Reshaping a minibinder against bacterioferritin-associated ferredoxin

The binder covers a patch of bacterioferritin-associated ferredoxin where a helix bearing isoleucines and basic side chains lies near the target's N-terminal loop. The patch continues across a cysteine- and glycine-containing loop into the start of another helix.

The target sequence is: MSNGERIICRCKNVSYIDIRKAMINGARTLDEIKEATGAGTGCGGCIPEIEKILASVCGCKNVSMEAVVNAVKSGADTVEKVGEITGAGTACGRCKALIQNVIDKRG

The starting design, a helical minibinder of 71 residues, is: PSANEILDMILESGDVYYERAKEAVDAGYFKSLSKKDFAKFLSDFSMFVVREDKEMIRALNFLKKVFRKQF

The predicted pose of the binder on its target:
Amino acid sequence: MSNGERIICRCKNVSYIDIRKAMINGARTLDEIKEATGAGTGCGGCIPEIEKILASVCGCKNVSMEAVVNAVKSGADTVEKVGEITGAGTACGRCKALIQNVIDKRG
Amino acid sequence: PSANEILDMILESGDVYYERAKEAVDAGYFKSLSKKDFAKFLSDFSMFVVREDKEMIRALNFLKKVFRKQF
């Protein structure tokens, strides 16, 4: 789905990859993204797109963060198990690290 | 291509990460990057690598070796 070079916040020059890196390190909320990247602290026009990104784990399979969190809370403790339940990480490897972070946080 | 575009190309590969990394090196994509940009690429790529995925690890180690030989 996403192009890692895609700029999400032009005011702060924050890319999709930058936001994803913050999420892999544990950021889950708009405030955490603002703190980690600076995105959303300038013009604010990018905030809806940031929130859309925060709600998604896998664009390739259209898998939400909620679905992955629910799978992990239900006992999925590996990236493979999460993929079996949700489809996340099964088409490409970009989202596997985020899935692992959700597992590490127990949801 | 930019460092971010190369990162995307390798990660979108459907579990052939090492082969995609080799293709990127053979195409000269990393030779066009500055030392700073290649180092940033390695830092970013390592954040996306899952330690249980042997192909991702193999790709990362290969690209680290390429970096050391190039610089």
């Amino acid at each position: 789905m996403s192009n890692g070079e895609r700029i999400i916040c032009r005011c702060k020059n924050v890319s999709y990859i930058d936001i994803r890196k913050a999420m892999i390190n544990g950021a889950r909320t708009l405030d955490e993204i603002k703190e980690a990247t600076g995105a959303g602290t300038g013009c604010g026009g990018c905030i809806p797109e940031i929130e859309k990104i925060l709600a998604s784990v896998c664009g390739c399979k259209n898998v939400s963060m909620e679905a992955v969190v629910n799978a992990v809370k239900s006992g999925a403790d590996t990236v493979e198990k999460v993929g079996e339940i949700t489809g996340a990480g099964t088409a490409c490897g970009r989202c596997k690290a985020l899935i692992q972070n959700v597992i590490d946080k127990r949801g | 291509p930019s460092a971010n575009e190369i990162l995307d190309m390798i990660l979108e590969s459907g579990d052939v990460y090492y082969e995609r990394a080799k293709e990127a090196v053979d195409a000269g994509y990393f030779k066009s990057l500055s030392k700073k940009d290649f180092a940033k690429f390695l830092s970013d790529f390592s954040m996306f690598v899952v330690r249980e995925d042997k192909e991702m690890i193999r790709a990362l180690n290969f690209l680290k070796k390429v970096f050391r030989k190039q610089f």

Every structure and every effect on binding here is a computed estimate, plausible perhaps, but never measured. Each round makes one replacement in the parent sequence, meaning the best design so far.

Round 1 tries F48S in the binder's third helix, where the phenylalanine rests against target I17, R20, K21, I24 and R94. The replacement appears to impair predicted binding severely. No reliable bound arrangement emerges, so there are no new contacts to read. Serine is probably too small and polar to cover the isoleucines and the hydrocarbon stems of the basic side chains.

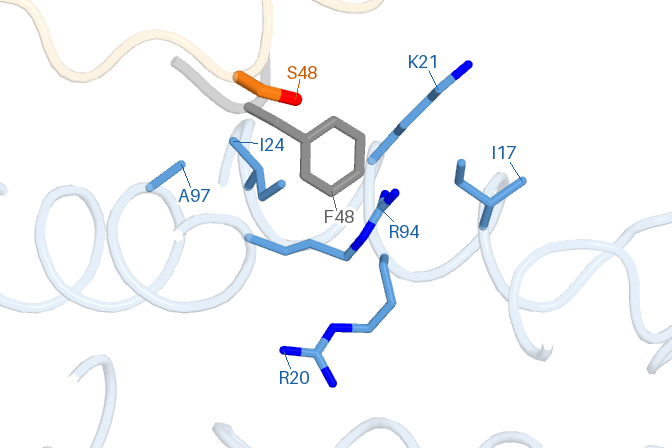
F48S with target I17, R20, K21, I24 and R94, showing the old side chain in gray, the new one in orange and target residues in blue. Throughout, dashed lines are the polar contacts of just the one model drawn; some don't hold up in repeat predictions, and the text doesn't count them.

Round 2 evaluates E52N, at a binder loop residue that only grazes target Q100. The result is predicted to bind about as tightly as the parent sequence, which stays in place. Asparagine grazes Q100 too, and although binder V50 and R51 now lean on that glutamine, position 52 seems too peripheral to matter.

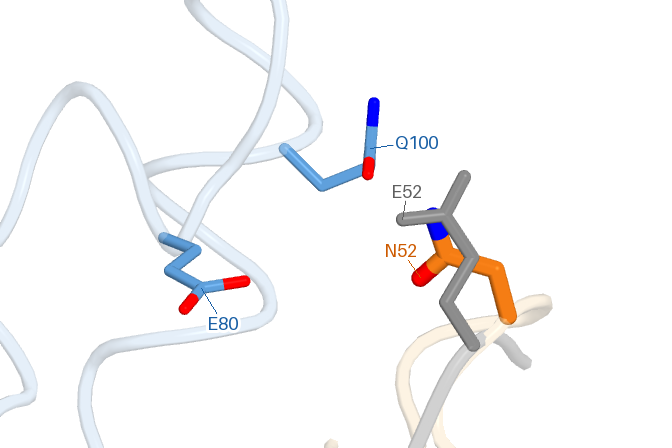
E52N with target E80 and Q100.

Round 3 makes E12L in the binder's first helix, where the glutamate forms a salt bridge with target R94. With leucine in place, predicted binding rises sharply, and this becomes the parent sequence. L12 lies against target C92 and R94, while binder L11 gains a backbone-to-backbone hydrogen bond with R94. Nonpolar packing and closer backbone pairing probably outweigh a salt bridge that must compete with water.

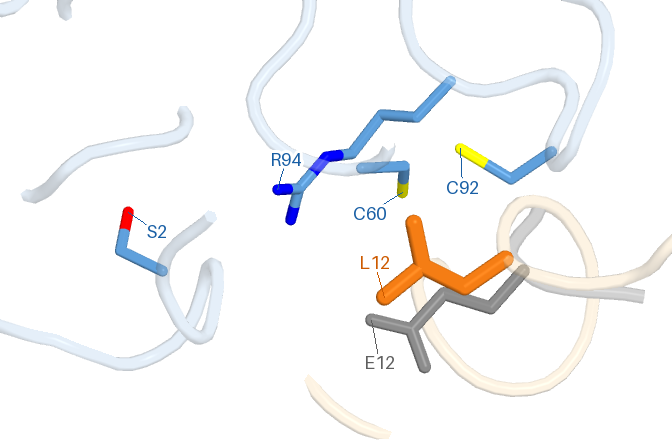
E12L with target S2, C60, C92 and R94.

Round 4 tries Y17M in the binder's second helix. The tyrosine lies on target G93 and hydrogen bonds to its backbone and to target K96. Predicted binding is down against the parent sequence, so tyrosine stays. Methionine only brushes G93, and binder D15 loses its salt bridge with K96. A flat ring with a hydroxyl likely suits the exposed backbone at a glycine better than a flexible thioether does.

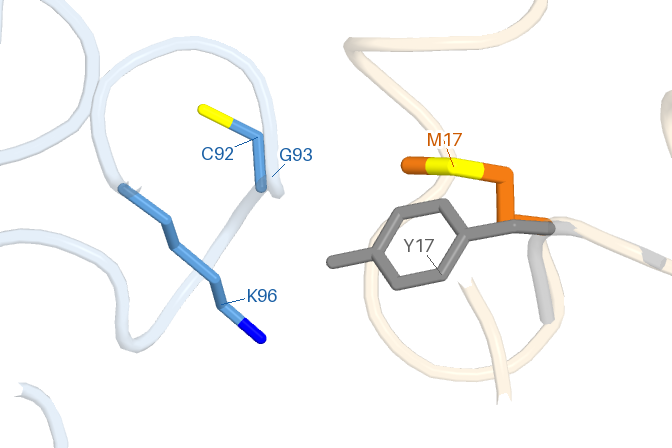
Y17M with target C92, G93 and K96.

Round 5 makes E5R in the binder's first helix, where the glutamate touches a target glutamate that is also numbered E5. The model suggests that this leaves affinity higher than before, and R5 joins L12 in the parent sequence. Arginine keeps the contact, binder N4 gains a hydrogen bond to target S15, and binder Y17 loses its bond to target K96. No salt bridge appears, so relief of repulsion between the glutamates is the likely benefit.

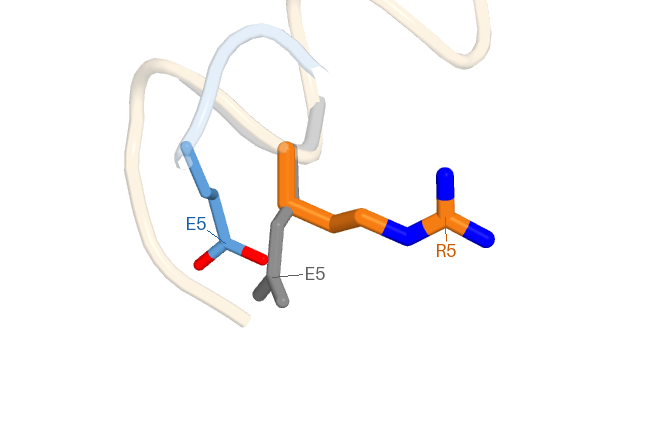
Binder E5R with the target's own E5.

Round 6 tries K40R in the binder's third helix, where the lysine sits near the like charge of target K21. It appears to have essentially no effect on predicted binding and is not kept. Binder Y17 regains its bond to target K96, but arginine is still positive and still near K21, so any repulsion presumably remains.

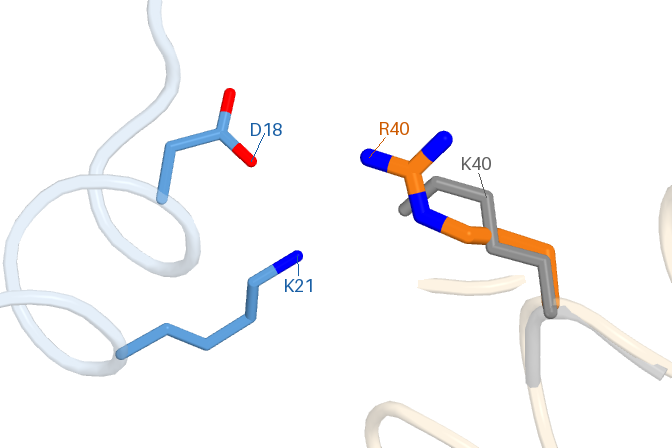
K40R with target D18 and K21.

Round 7 evaluates S13I, at a binder loop serine in light contact with target A91, C92 and G93. The result is predicted to be a far looser binder than the parent sequence. Isoleucine brushes only A91. Binder G14 gains a backbone bond to A91, but binder L11 loses its backbone bond to target R94, and L12 leaves target C92. The bulky, branched side chain may pull its neighbours out of position.

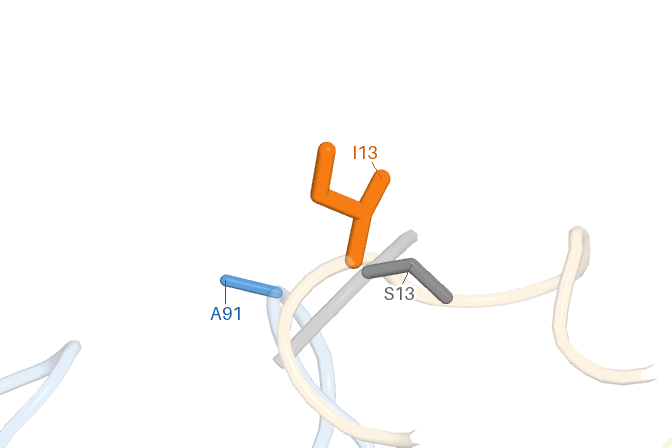
S13I with target A91.

Round 8 makes F48I, replacing the ring that spans target I17, R20, K21, I24 and R94. With isoleucine in place, predicted binding falls steeply. The binder cannot be placed on the target with confidence, which suggests that being hydrophobic is not enough here.

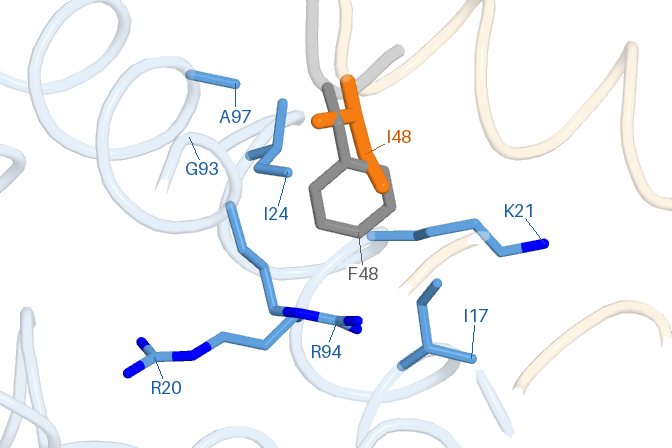
F48I with target I17, R20, K21, I24 and R94.

Round 9 tries R5P, at the binder arginine lying against target E5. Computed binding is far down on the parent sequence. Proline hardly reaches E5, and binder N4 loses its contacts with target E5, S15 and I17. Proline removes the positive charge and restricts the backbone, which probably disturbs the start of the helix.

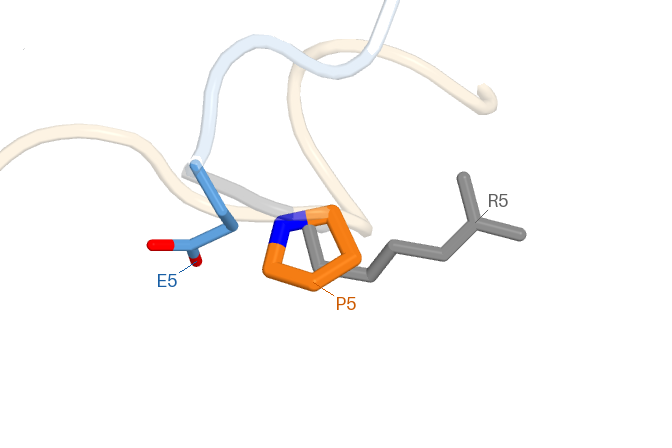
R5P with target E5.

Round 10 makes D8P further along that helix, where the aspartate hydrogen bonds to the backbone of target G4 and forms a salt bridge with target R94. The model suggests that this leaves affinity much lower than before. The binder shifts: P8 just grazes target I17, binder M9 moves onto I17 and R94, and binder S2 and N4 lose their hydrogen bonds. Lost polar contacts and proline's disruption of the helix could both contribute.

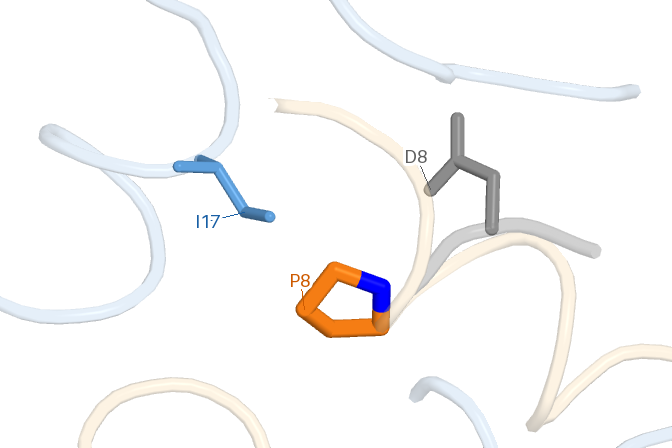
D8P with target I17, the old binder laid onto the new pose.

Round 11 tries L11V. This binder leucine rests on target R94, and its backbone hydrogen bonds to those of target G93 and R94. The replacement appears to impair predicted binding greatly. Valine keeps these contacts, so they do not explain the loss. Among other changes, binder F48 leaves R94 and binder M56 leaves target K96, hinting that leucine's shape supports the surrounding packing.

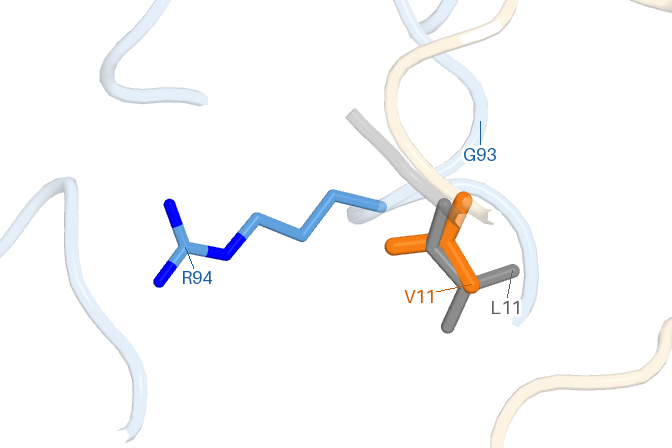
L11V with target G93 and R94.

Round 12 evaluates N4Y, at the binder asparagine that touches target E5 and I17 and hydrogen bonds to target S15. The result is expected to bind much more loosely than the parent sequence. Tyrosine lies against target G4, E5 and I17 without the S15 bond, while binder L11 and Y17 lose bonds to the backbone of target R94 and G93, respectively. The ring may be too large to let the binder seat closely.

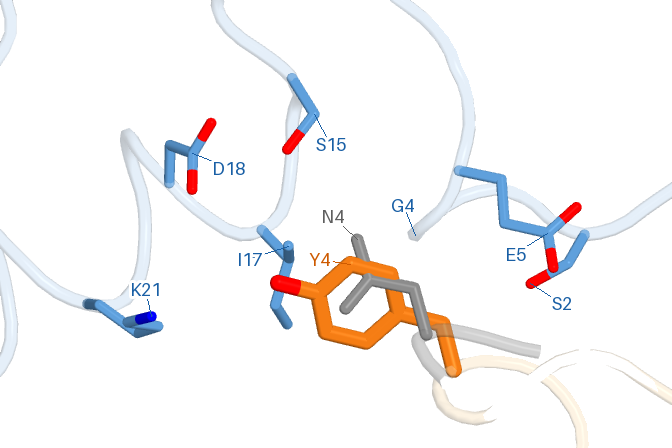
N4Y with target G4, E5, S15 and I17.

Round 13 makes F48Y, adding a hydroxyl to the ring nestled among target I17, R20, K21, I24 and R94. With tyrosine in place, modelled binding falls drastically. No trustworthy complex is predicted. The site may have neither room nor a hydrogen-bonding partner for the hydroxyl.

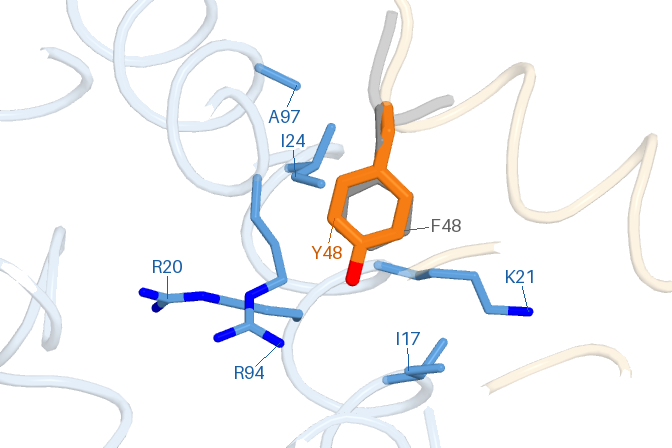
F48Y with target I17, R20, K21, I24 and R94.

Round 14 tries E52N again, now alongside L12 and R5, with the binder glutamate skimming target V79 and Q100. Predicted binding is flat against the parent sequence, which is retained. Asparagine still skims Q100, and binder R51 gains contact with Q100 and a salt bridge with target D104. Extra contacts at the rim apparently count for little.

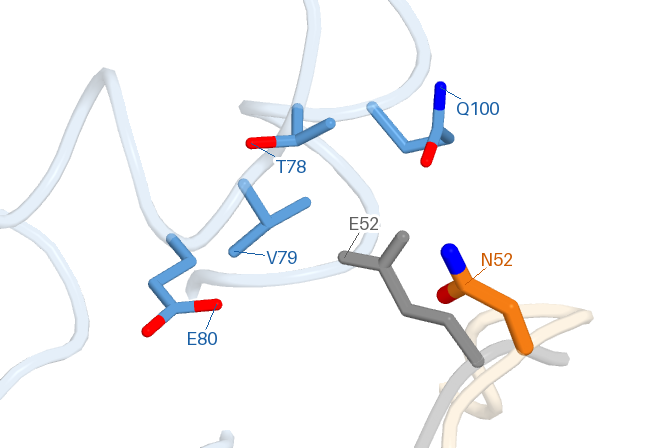
E52N with target T78, V79, E80 and Q100.

Round 15 makes D15W, at a binder loop aspartate that forms a salt bridge with target K96. The model suggests that this leaves affinity far lower than before. Tryptophan lies against target T90 instead. That contact probably cannot repay the lost charge pairing, and the large ring may also strain the loop.

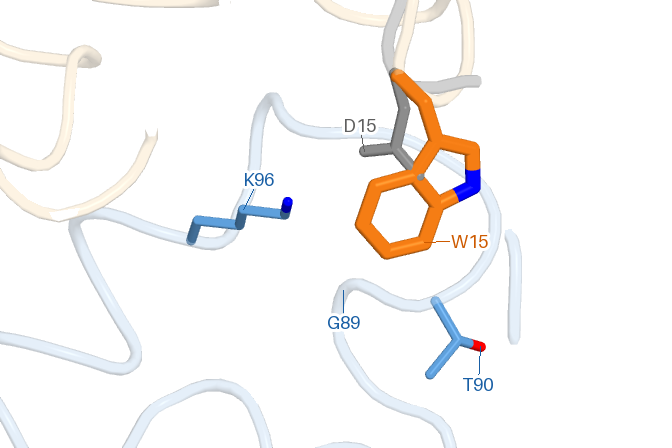
D15W with target G89, T90 and K96.

Round 16 tries D53H, at the other binder aspartate paired with target K96. It appears to make no real difference to predicted binding and is not carried forward. Histidine keeps only slight contact with K96, binder N4 loses its bond to target S15, and binder R51 pairs with target D104. Either the new pair compensates, or D53 matters less to K96 than D15 does.

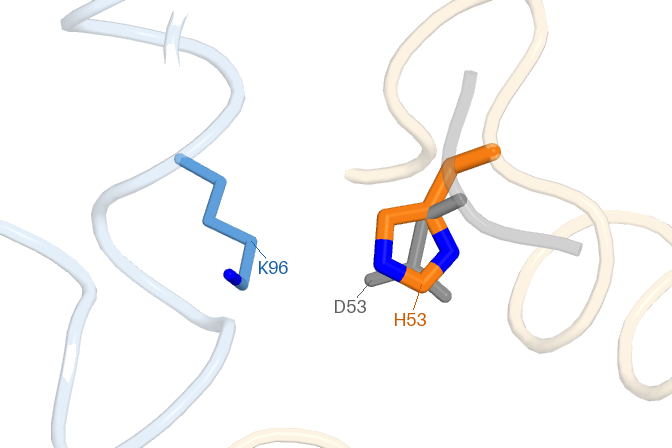
D53H with target K96.

Round 17 evaluates F48Q, again at the ring contacting target I17, R20, K21, I24 and R94. The result is predicted to be a far weaker binder than the parent sequence. Its placement on the target is uncertain. Glutamine has length, but its polar amide is presumably a poor match for this hydrocarbon surface.

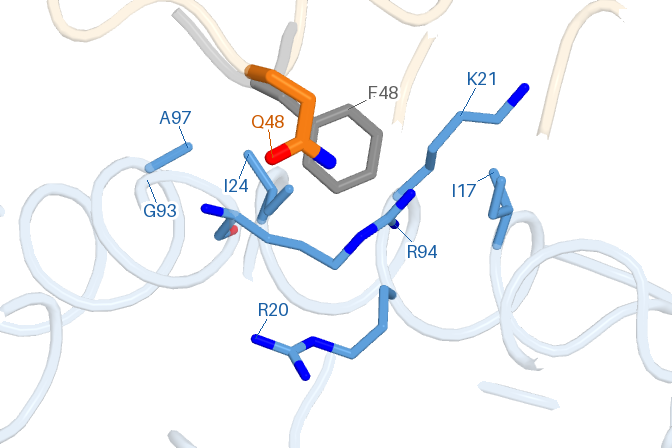
F48Q with target I17, R20, K21, I24 and R94.

Round 18 makes L7I in the binder's first helix, where the leucine lightly touches target I17 and R94. With isoleucine in place, predicted binding falls. The new side chain makes fuller contact with I17, so the contacts do not explain the result. One possibility is that branching next to the backbone suits the helix less well.

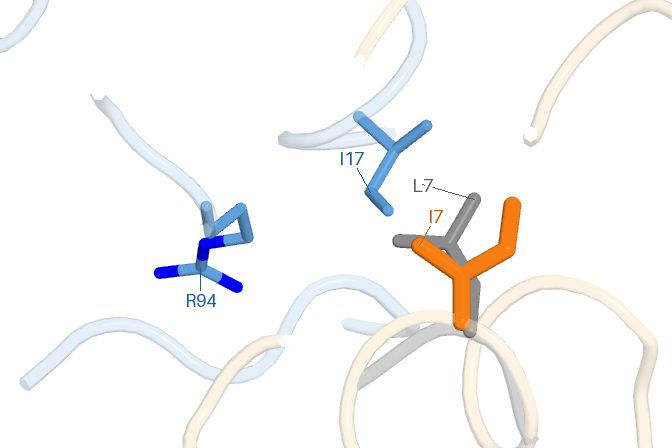
L7I with target I17 and R94.

Round 19 tries F48L, exchanging the ring that meets target I17, R20, K21, I24 and R94 for a smaller aliphatic group. Predicted binding is sharply down against the parent sequence. Leucine holds on to I24 alone, and binder N4 loses target S15 and I17 while binder R5 loses target E5. Leucine seems to lack the breadth to bridge the target's helix and R94.

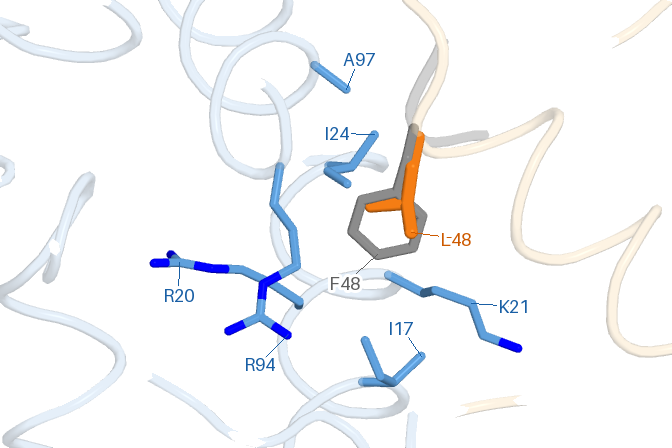
F48L with target I17, R20, K21, I24 and R94.

The best design overall carries E12L and E5R. It is predicted to bind far better than the starting design, with a confidently modelled interface.

Its sequence is: PSANRILDMILLSGDVYYERAKEAVDAGYFKSLSKKDFAKFLSDFSMFVVREDKEMIRALNFLKKVFRKQF

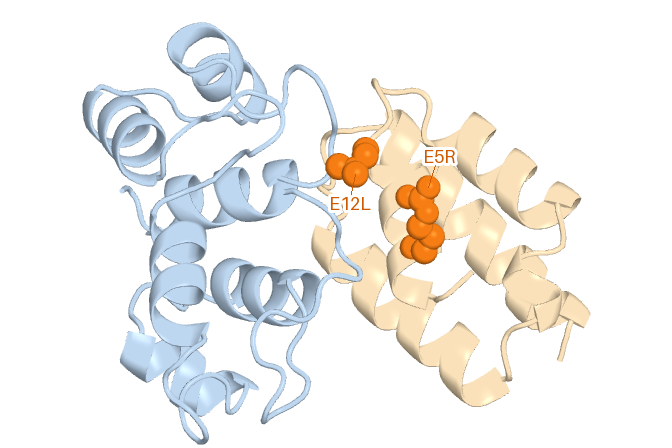
The whole final complex, with the target in pale blue, the binder in pale orange and the side chains changed by E5R and E12L as orange spheres.

The predictions favor phenylalanine at binder position 48, set among target I17, R20, K21, I24 and R94. Serine, glutamine, isoleucine, leucine and even tyrosine all fare far worse. Along the target loop from C92 to R94, they favor leucines at binder positions 11 and 12 for packing and backbone pairing, and tyrosine at 17 against target G93.

Around this core, they favor aspartates at binder positions 8 and 15, facing target R94 and K96, and arginine over glutamate at position 5, facing target E5. Compact polar side chains suit binder positions 4 and 13, while 40, 52 and 53 tolerate the replacements tried without gaining from them. The changes to avoid, on these predictions, are proline in the binder's first helix, bulky side chains at 4, 13 and 15, and branching next to the backbone at 7 and 11.